Nanobody substitutions against an LpdD-like protein from Desulfitobacteriaceae

The chemical problem at this site is covering two different surfaces with one binder. The target, an LpdD-like chaperone-like domain-containing protein, presents helices rich in small polar side chains beside a strand that offers backbone groups, a tryptophan and a glutamate. A nanobody has to bury these polar groups while giving them partners in place of water. Nothing here was measured: the structures and outcomes all come from structure prediction.

Target: MWQGQEGEGRCLLTLILTDTGNGIHGLLTGGEKPHIGGVVLALPRPSLSGGGWSSDVYITPVPGHKDVDVARTAAETLARELRLPVAITAGIHSDHLCPEELSKIICHCNTLTSSALAFFKNKN

Starting nanobody: QVQLQESGGGLVQPGGSLRLSCAASGDVSSINVVGWYRQSPGKQRELVATITSSGRTQHVYSVKGRFTISRENAKNAWYLQMNSLKPEDTGVYYCHAVLPNFTESWGQGTQVTVSS

Computed backbone of the complex, before any changes:
């Protein structure tokens, strides 16, 4: 299990990832009112253009929530780079986010993804 | 593009201390995560510690309480303070960076040898 946090206050994100043996399951939470806003499944595949790997992404959003957009990059990147299926449940909610706060949340999620990538690369 | 250069390795007795340095050049403002890895002879490279751009750190269990990763705020440099060194800490230590687009950069490595 790996866990990381980035940010503070309304922009605090927590990412928890569990290695299931042949895949990674995750929970990305944040904001003032934690919930379930959707699920992202990313499946690794060899790139069609050659020279590497890509991933196919499948999203089940909860209507009226866009949390999965934040989690998409994390799932997509981890699946591609680790060559494992990755499923992340997203639950980020804060009322009246301003553009600066949303930008911070996106940056924090990218930093968490980078930390997770550094951690898991030696587990394959 | 980011280039990384390690320094500070050497020979030290068990129980001793070393401080490794990693200097970055190029587009260093974009580094999201820096990590230290080590590789012992005949083994795969393993993670030792990470530090994020916000200063949050993580250390693997085998070095927790003995090693500390840190960052120089005004300089593009990262450190690994290694205390209470053991023979099993011997290996080549690599600095590693992950950028926001998730590309990676590695240093050339610096040798650490712990022996009497």
């Amino acid at each position: 299990m790996w866990q990381g946090q980035e940010g503070e206050g309304r922009c605090l994100l927590t990412l928890i990832l569990t290695d299931t043996g042949n895949g990674i399951h995750g929970l990305l939470t944040g904001g003032e009112k934690p919930h379930i806003g959707g699920v992202v499944l990313a499946l690794p595949r060899p790139s069609l253009s050659g020279g590497g790997w890509s991933s196919d992404v499948y999203i089940t959003p909860v209507p009226g929530h866009k949390d999965v957009d934040v989690a998409r990059t994390a799932a997509e990147t981890l699946a591609r780079e680790l060559r494992l299926p990755v499923a992340i449940t997203a639950g980020i909610h804060s009322d009246h986010l301003c553009p600066e706060e949303l930008s911070k949340i996106i940056c924090h999620c990218n930093t968490l993804t980078s930390s997770a990538l550094a951690f898991f690369k030696n587990k394959n | 593009q980011v280039q990384l250069q390690e320094s500070g390795g050497g020979l030290v007795q068990p129980g001793g201390s070393l401080r490794l340095s990693c200097a970055a050049s190029g587009d260093v403002s974009s580094i999201n995560v820096v990590g230290w890895y080590r590789q012992s002879p005949g083994k795969q490279r393993e993670l030792v510690a990470t530090i994020t751009s916000s200063g949050r750190t993580q250390h693997v269990y085998s070095v927790k309480g003995r090693f500390t990763i840190s960052r120089e705020n005004a300089k593009n440099a990262w450190y690994l303070q290694m205390n209470s060194l053991k023979p099993e800490d011997t290996g080549v230590y690599y600095c590693h960076a992950v950028l926001p687009n998730f590309t990676e950069s590695w240093g050339q490595g610096t040798q650490v040898t712990v022996s009497s």

Numbering is sequential along each chain and follows no antibody scheme. Each mutant is built on and compared with the best design so far, the incumbent, which is initially the starting nanobody.

1. S54N changes a CDR2 serine that hydrogen bonds to the target's E6. The mutant ranks far lower. The model cannot place it reliably on the target, so there are no new contacts to inspect. Asparagine can also hydrogen bond, but its larger amide may not fit where the hydroxyl sits.

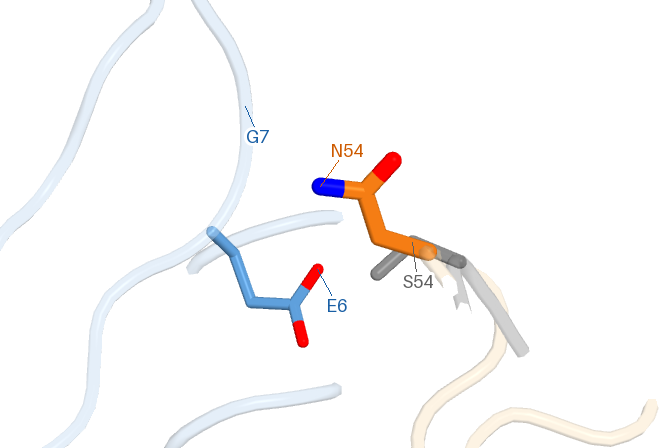
S54N beside target E6 and G7, with the old side chain gray, the new one orange and target residues blue. Here and below, any dashes link polar atoms that lie close in one sampled model; some don't hold up in repeat predictions, and the text doesn't count them.

2. N32E replaces a CDR1 asparagine that rests against the target's T111. Predicted binding is much weaker, and the complex has no dependable arrangement. Glutamate is longer and charged, and it probably pays heavily for shedding water against a neutral patch of helix.

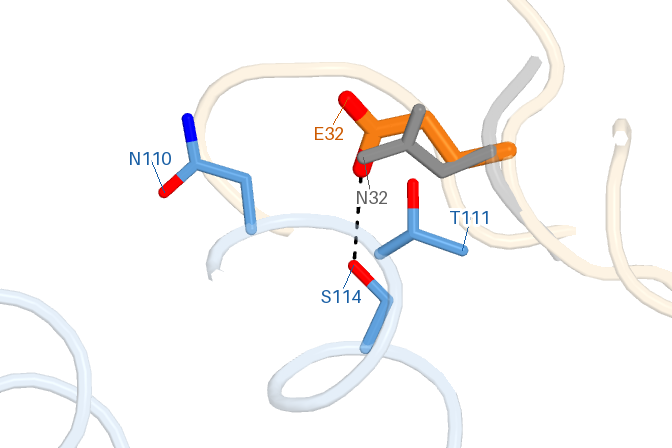
N32E with target N110, T111 and S114.

3. R56S shortens a CDR2 arginine that lies along the target's Q5 and E6 and hydrogen bonds to the backbone of Q5 and G7. This ranks worse, and the binding mode becomes uncertain. Serine presumably lacks the reach to serve those backbone groups.

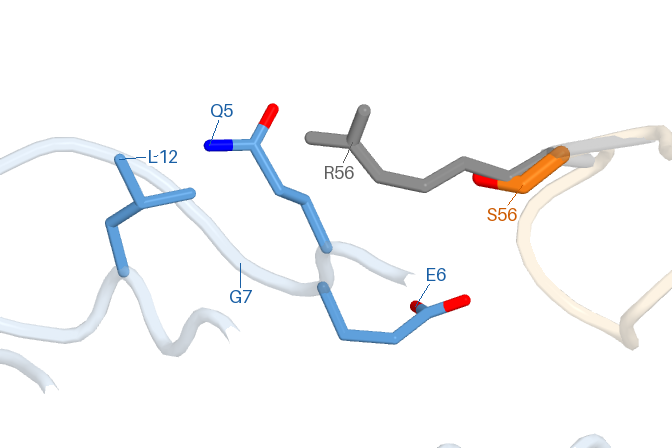
R56S with target Q5, E6, G7 and L12.

4. R56H puts a polar ring in place of the same arginine, the partner of target Q5, E6 and G7. Computed binding goes down, with no trustworthy placement. Histidine can donate a hydrogen bond, but it is shorter and usually neutral, so it likely substitutes poorly for a guanidinium on a flexible stalk.

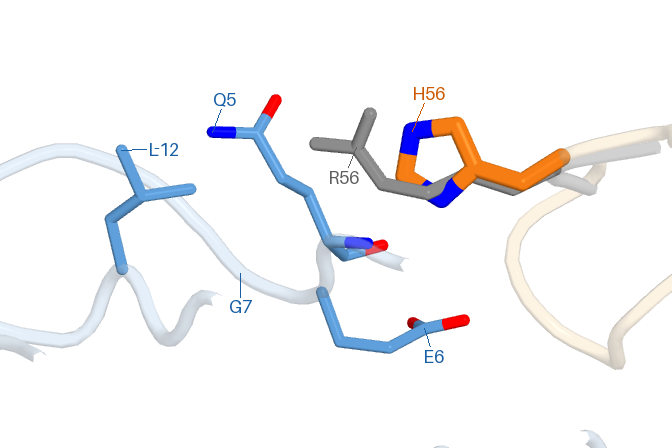
R56H near target Q5, E6, G7 and L12.

5. Q58G removes a CDR2 side chain that leans on the target's W2 and hydrogen bonds to both W2 and the backbone of Q3. The substitution is predicted to be severely damaging. No clear docking emerges, plausibly because glycine leaves nothing to hold this end of the target strand.

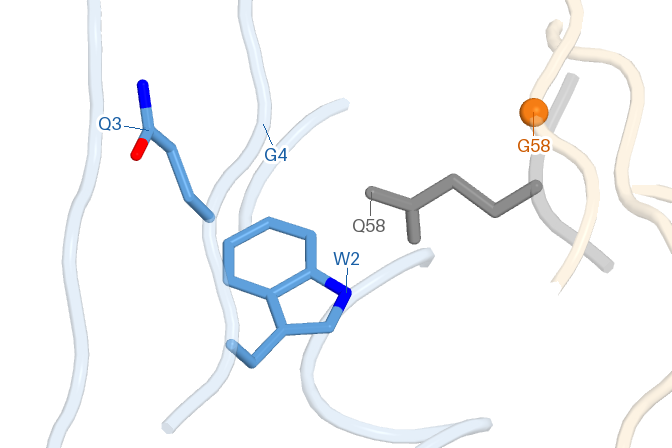
Q58G with target W2, Q3 and G4.

6. R56G takes away the whole side chain that runs along target Q5 and E6 and bonds to the nearby backbone. The mutant ranks lower and its position on the target is unresolved. As with serine and histidine, the loss of a long hydrogen-bond donor is the simplest explanation.

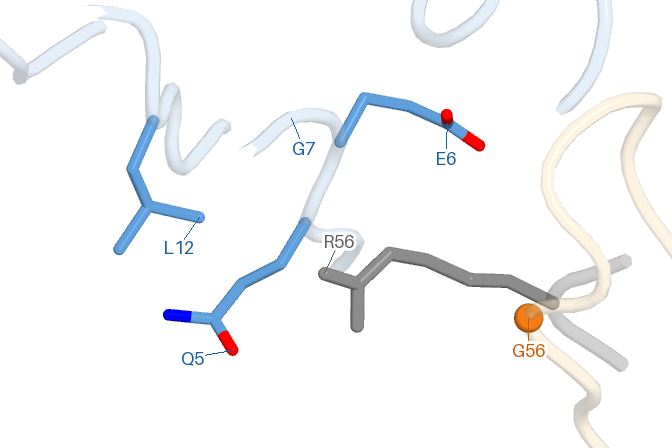
R56G alongside target Q5, E6, G7 and L12.

7. T52E alters a CDR2 threonine that hydrogen bonds to the target's E6 and touches both E6 and T111. It ranks far worse than the incumbent. There is no reliable structure to read, but a larger, negative side chain beside E6 would be expected to bring crowding and repulsion.

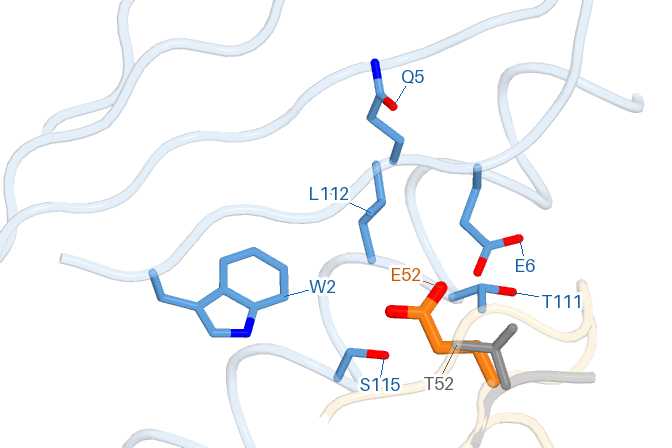
T52E laid onto the earlier design's pose, with target W2, Q5, E6, T111, L112 and S115.

8. T52S removes just the methyl group from that threonine, which sits against target E6 and T111 and hydrogen bonds to E6. Predicted binding is stronger, and this mutant becomes the incumbent. S52 keeps the hydrogen bond and gives up the close packing. The hydroxyl seems to be the useful part, and dropping the methyl may let the neighboring loops settle. In this design the binder's N32 hydrogen bonds to target T111 and S114.

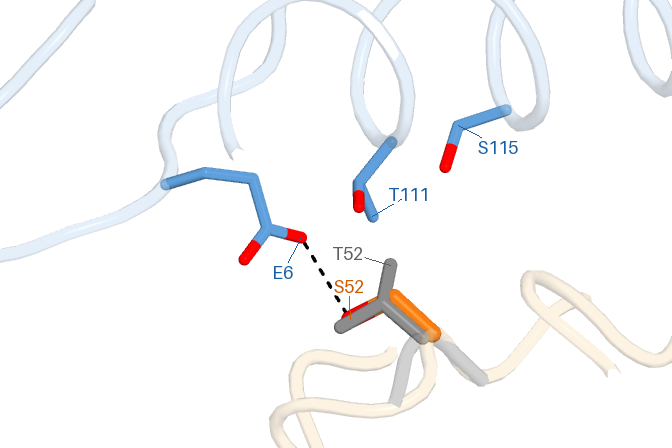
T52S with target E6, T111 and S115.

9. E104D shortens a CDR3 glutamate that lies against the target's K121 and forms a salt bridge with it, while also sitting near the like-charged target E81. The substitution is predicted to be tolerated, ranking about level, so the incumbent keeps E104. D104 retains the salt bridge and is clear of E81, but loses the packing against K121. The binder's F102 also picks up target L117. These small gains and losses may cancel.

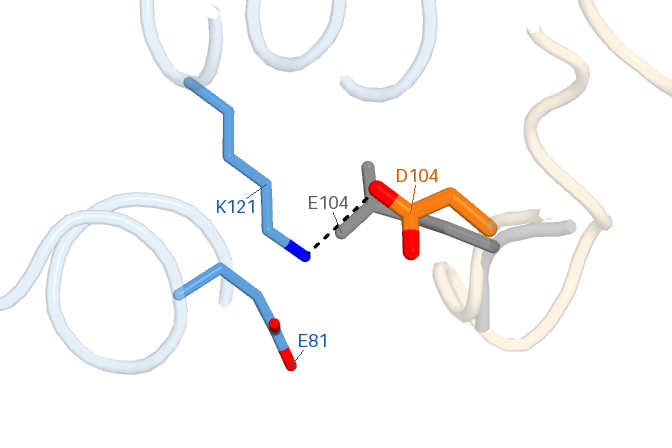
E104D with target E81 and K121.

10. F102T replaces the CDR3 phenylalanine that spans the target's T73, T77, N110, T113 and S114. Computed binding drops sharply, and the model no longer settles on a docking. Those target residues are polar, but their methyl and methylene groups can cradle a ring. Threonine is probably too small to cover that surface.

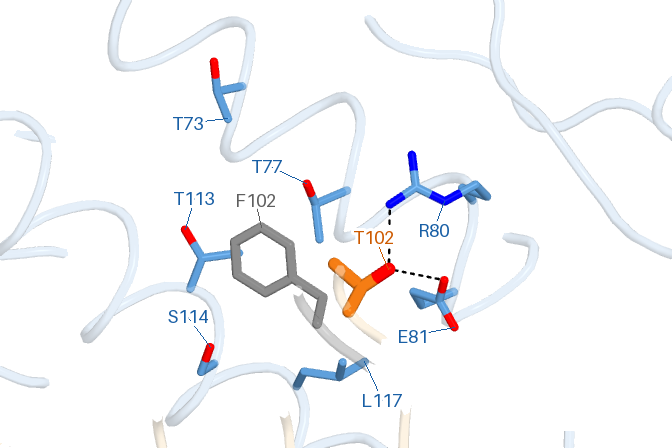
F102T among target T73, T77, R80, E81, T113, S114 and L117.

11. Q58N keeps the amide but shortens the side chain that contacts target W2 and hydrogen bonds to W2 and the Q3 backbone. It ranks lower. N58 only grazes W2 and makes neither hydrogen bond. Elsewhere, the binder's N32 and H96 lose their packing against target S114 and A118, respectively. The amide apparently needs the full length of glutamine to reach its partners.

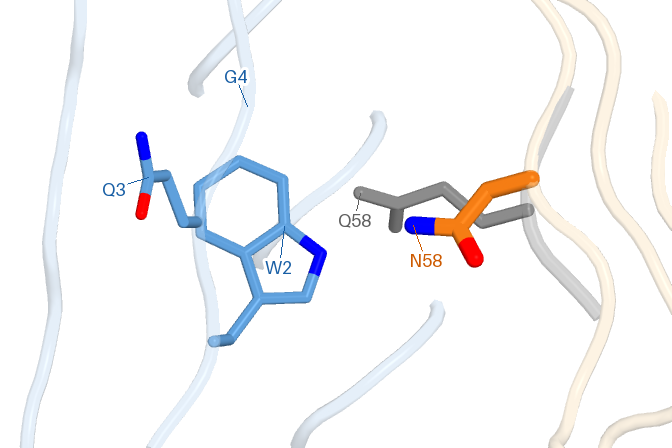
Q58N near target W2, Q3 and G4.

12. Q58T offers a short, branched hydroxyl side chain in place of the glutamine that engages target W2 and Q3. Predicted binding is weaker. T58 makes no consistent contact with the target. Taken with glycine and asparagine, this suggests that the position needs reach as well as polarity.

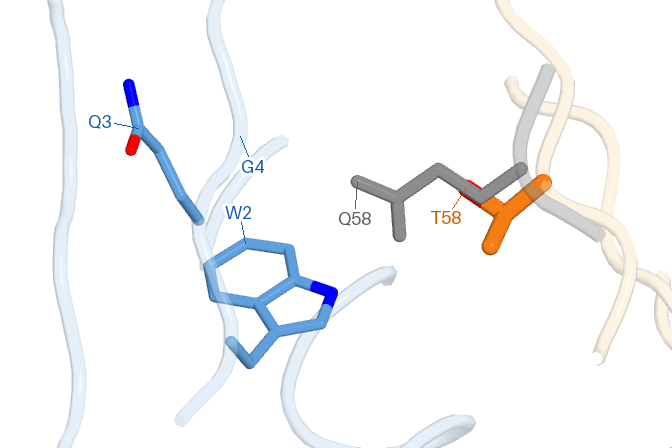
Q58T alongside target W2, Q3 and G4.

13. S54L exchanges the serine that hydrogen bonds to target E6 for a hydrophobic residue. The mutant ranks worse. L54 lies against the target's H108 and the binder's F102 gains target L117, but the hydrogen bond to E6 is gone, as is the one from binder R56 to the target's Q5 backbone. Extra bulk here, as with asparagine, may disturb how CDR2 meets the strand.

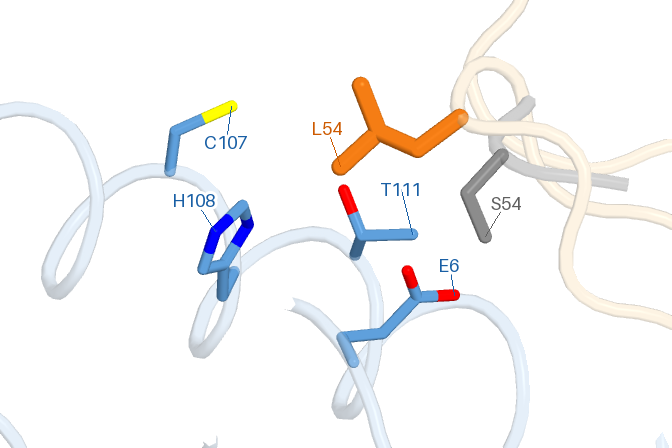
S54L with target E6, C107, H108 and T111.

14. R56Y installs a large aromatic residue where arginine follows target Q5 and E6 and bonds to the backbone of Q5 and G7. This is predicted to be strongly damaging, and the nanobody has no well-defined position. Size alone does not seem to replace arginine. Every alternative tried lacks its positive charge and its long, flexible presentation of donors.

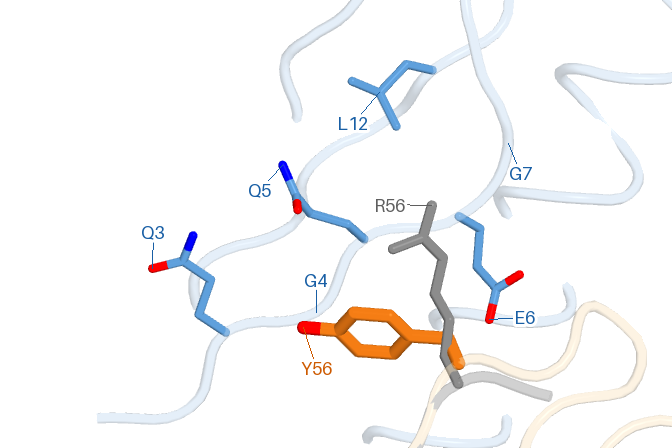
R56Y with target Q3, G4, Q5, E6, G7 and L12.

15. N32E comes up again, now with S52 in place, where the asparagine both touches and hydrogen bonds to target T111 and S114. The mutant ranks far lower, again without a credible docking. An amide can donate and accept hydrogen bonds, whereas a carboxylate only accepts them and is costly to bury, which could explain the result in both backgrounds.

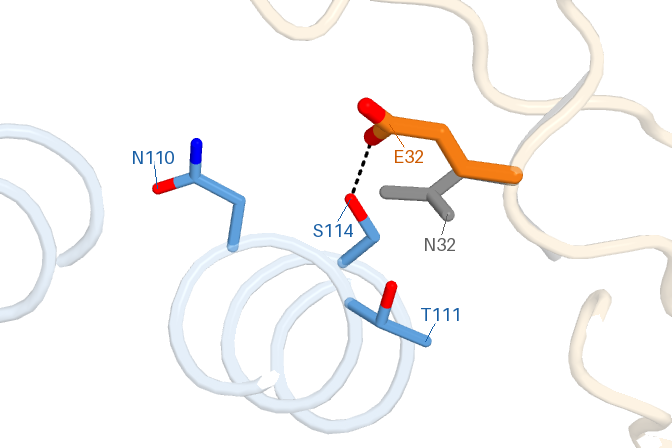
N32E in the S52 background, with target N110, T111 and S114.

16. F102N puts a small amide in place of the ring that covers target T73, T77, N110, T113 and S114. Computed binding goes down a long way, and the placement is unreliable. Matching a polar-looking patch with a polar residue fares poorly here, just as it does with threonine. The patch likely rewards broad nonpolar coverage.

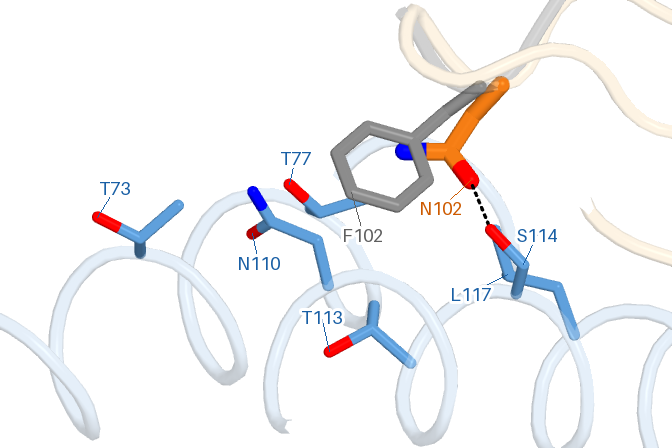
F102N among target T73, T77, N110, T113, S114 and L117.

17. S54G deletes the side chain that hydrogen bonds to target E6. The substitution is predicted to be advantageous, and the new incumbent carries S52 and G54. Glycine only brushes E6. The binder's N32 also loses its hydrogen bond to target T111 and its packing against S114, and binder H96 loses target A118. The contacts therefore do not explain the gain. Glycine may ease the CDR2 turn or relieve crowding, which would fit the results for asparagine and leucine.

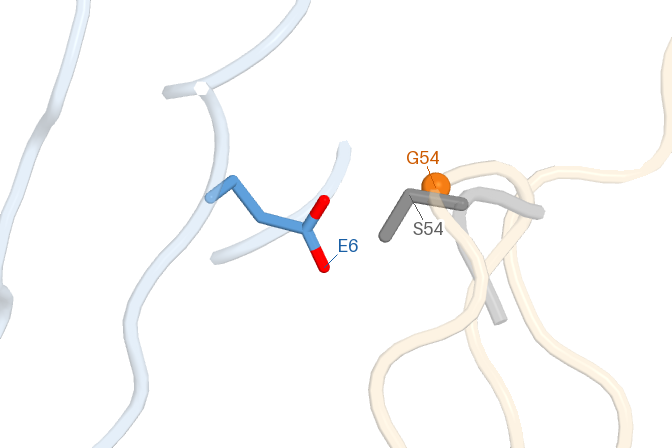
S54G beside target E6.

18. P100K changes a CDR3 proline that has no persistent contact with the target. Predicted binding is much stronger, and K100 joins the incumbent. The lysine has no persistent contact either, but binder N32 regains its hydrogen bond to target T111 and nestles against T111 and S114, while binder E104 is no longer close to target E81. The effect is probably indirect. Removing proline may free CDR3 to seat better, or the positive charge may help at a distance, and this single mutant cannot separate the two.

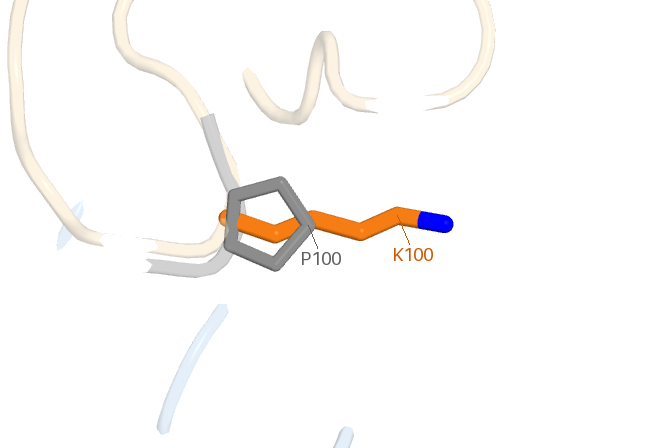
P100K, with no target residue close enough to be drawn.

19. G54R puts a long, positive side chain at the glycine that lightly touches target E6. The mutant ranks lower, so G54 stays. R54 rests against the target's H108, as leucine does, and forms no salt bridge with E6. The binder's framework Q44 gains a hydrogen bond to the backbone of target N124, which is not enough to compensate. Again the position appears to disfavor bulk.

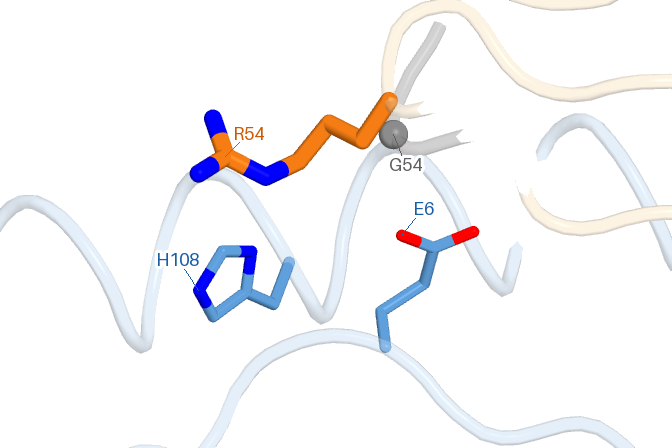
G54R with target E6 and H108.

The best design overall carries T52S, S54G and P100K. It ranks far higher than the starting nanobody, and its interface is predicted with confidence.

Final nanobody: QVQLQESGGGLVQPGGSLRLSCAASGDVSSINVVGWYRQSPGKQRELVATISSGGRTQHVYSVKGRFTISRENAKNAWYLQMNSLKPEDTGVYYCHAVLKNFTESWGQGTQVTVSS

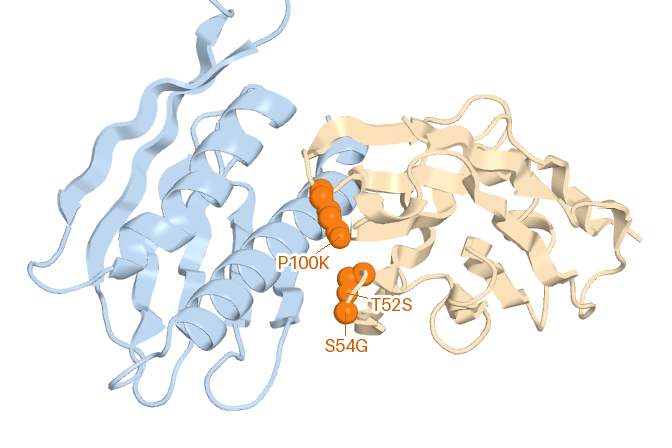
The whole final complex, with the target pale blue, the binder pale orange and the side chains that differ from the start as orange spheres.

Along the target's strand, the predictions favor long hydrogen-bonding side chains in CDR2: arginine at binder position 56 for target Q5, E6 and the G7 backbone, and glutamine at 58 for target W2 and the Q3 backbone. Next to target E6 they favor small residues, with a serine hydroxyl at 52 and glycine at 54.

On the helices, they favor an aromatic ring at binder position 102 across target T73, T77, N110, T113 and L117, and a neutral amide at 32 for target T111 and S114. Either acidic residue at 104 pairs with target K121. Lysine is preferred to proline at 100, apparently without touching the target. The binder's V33, Y37, L47, H96 and V98 cover the helix from target S114 to N122, but none was varied, so their preferences are untested.

The predictions argue against glutamate at binder positions 32 or 52, larger side chains at 54, shorter ones at 56 or 58, tyrosine at 56, and small polar residues at 102.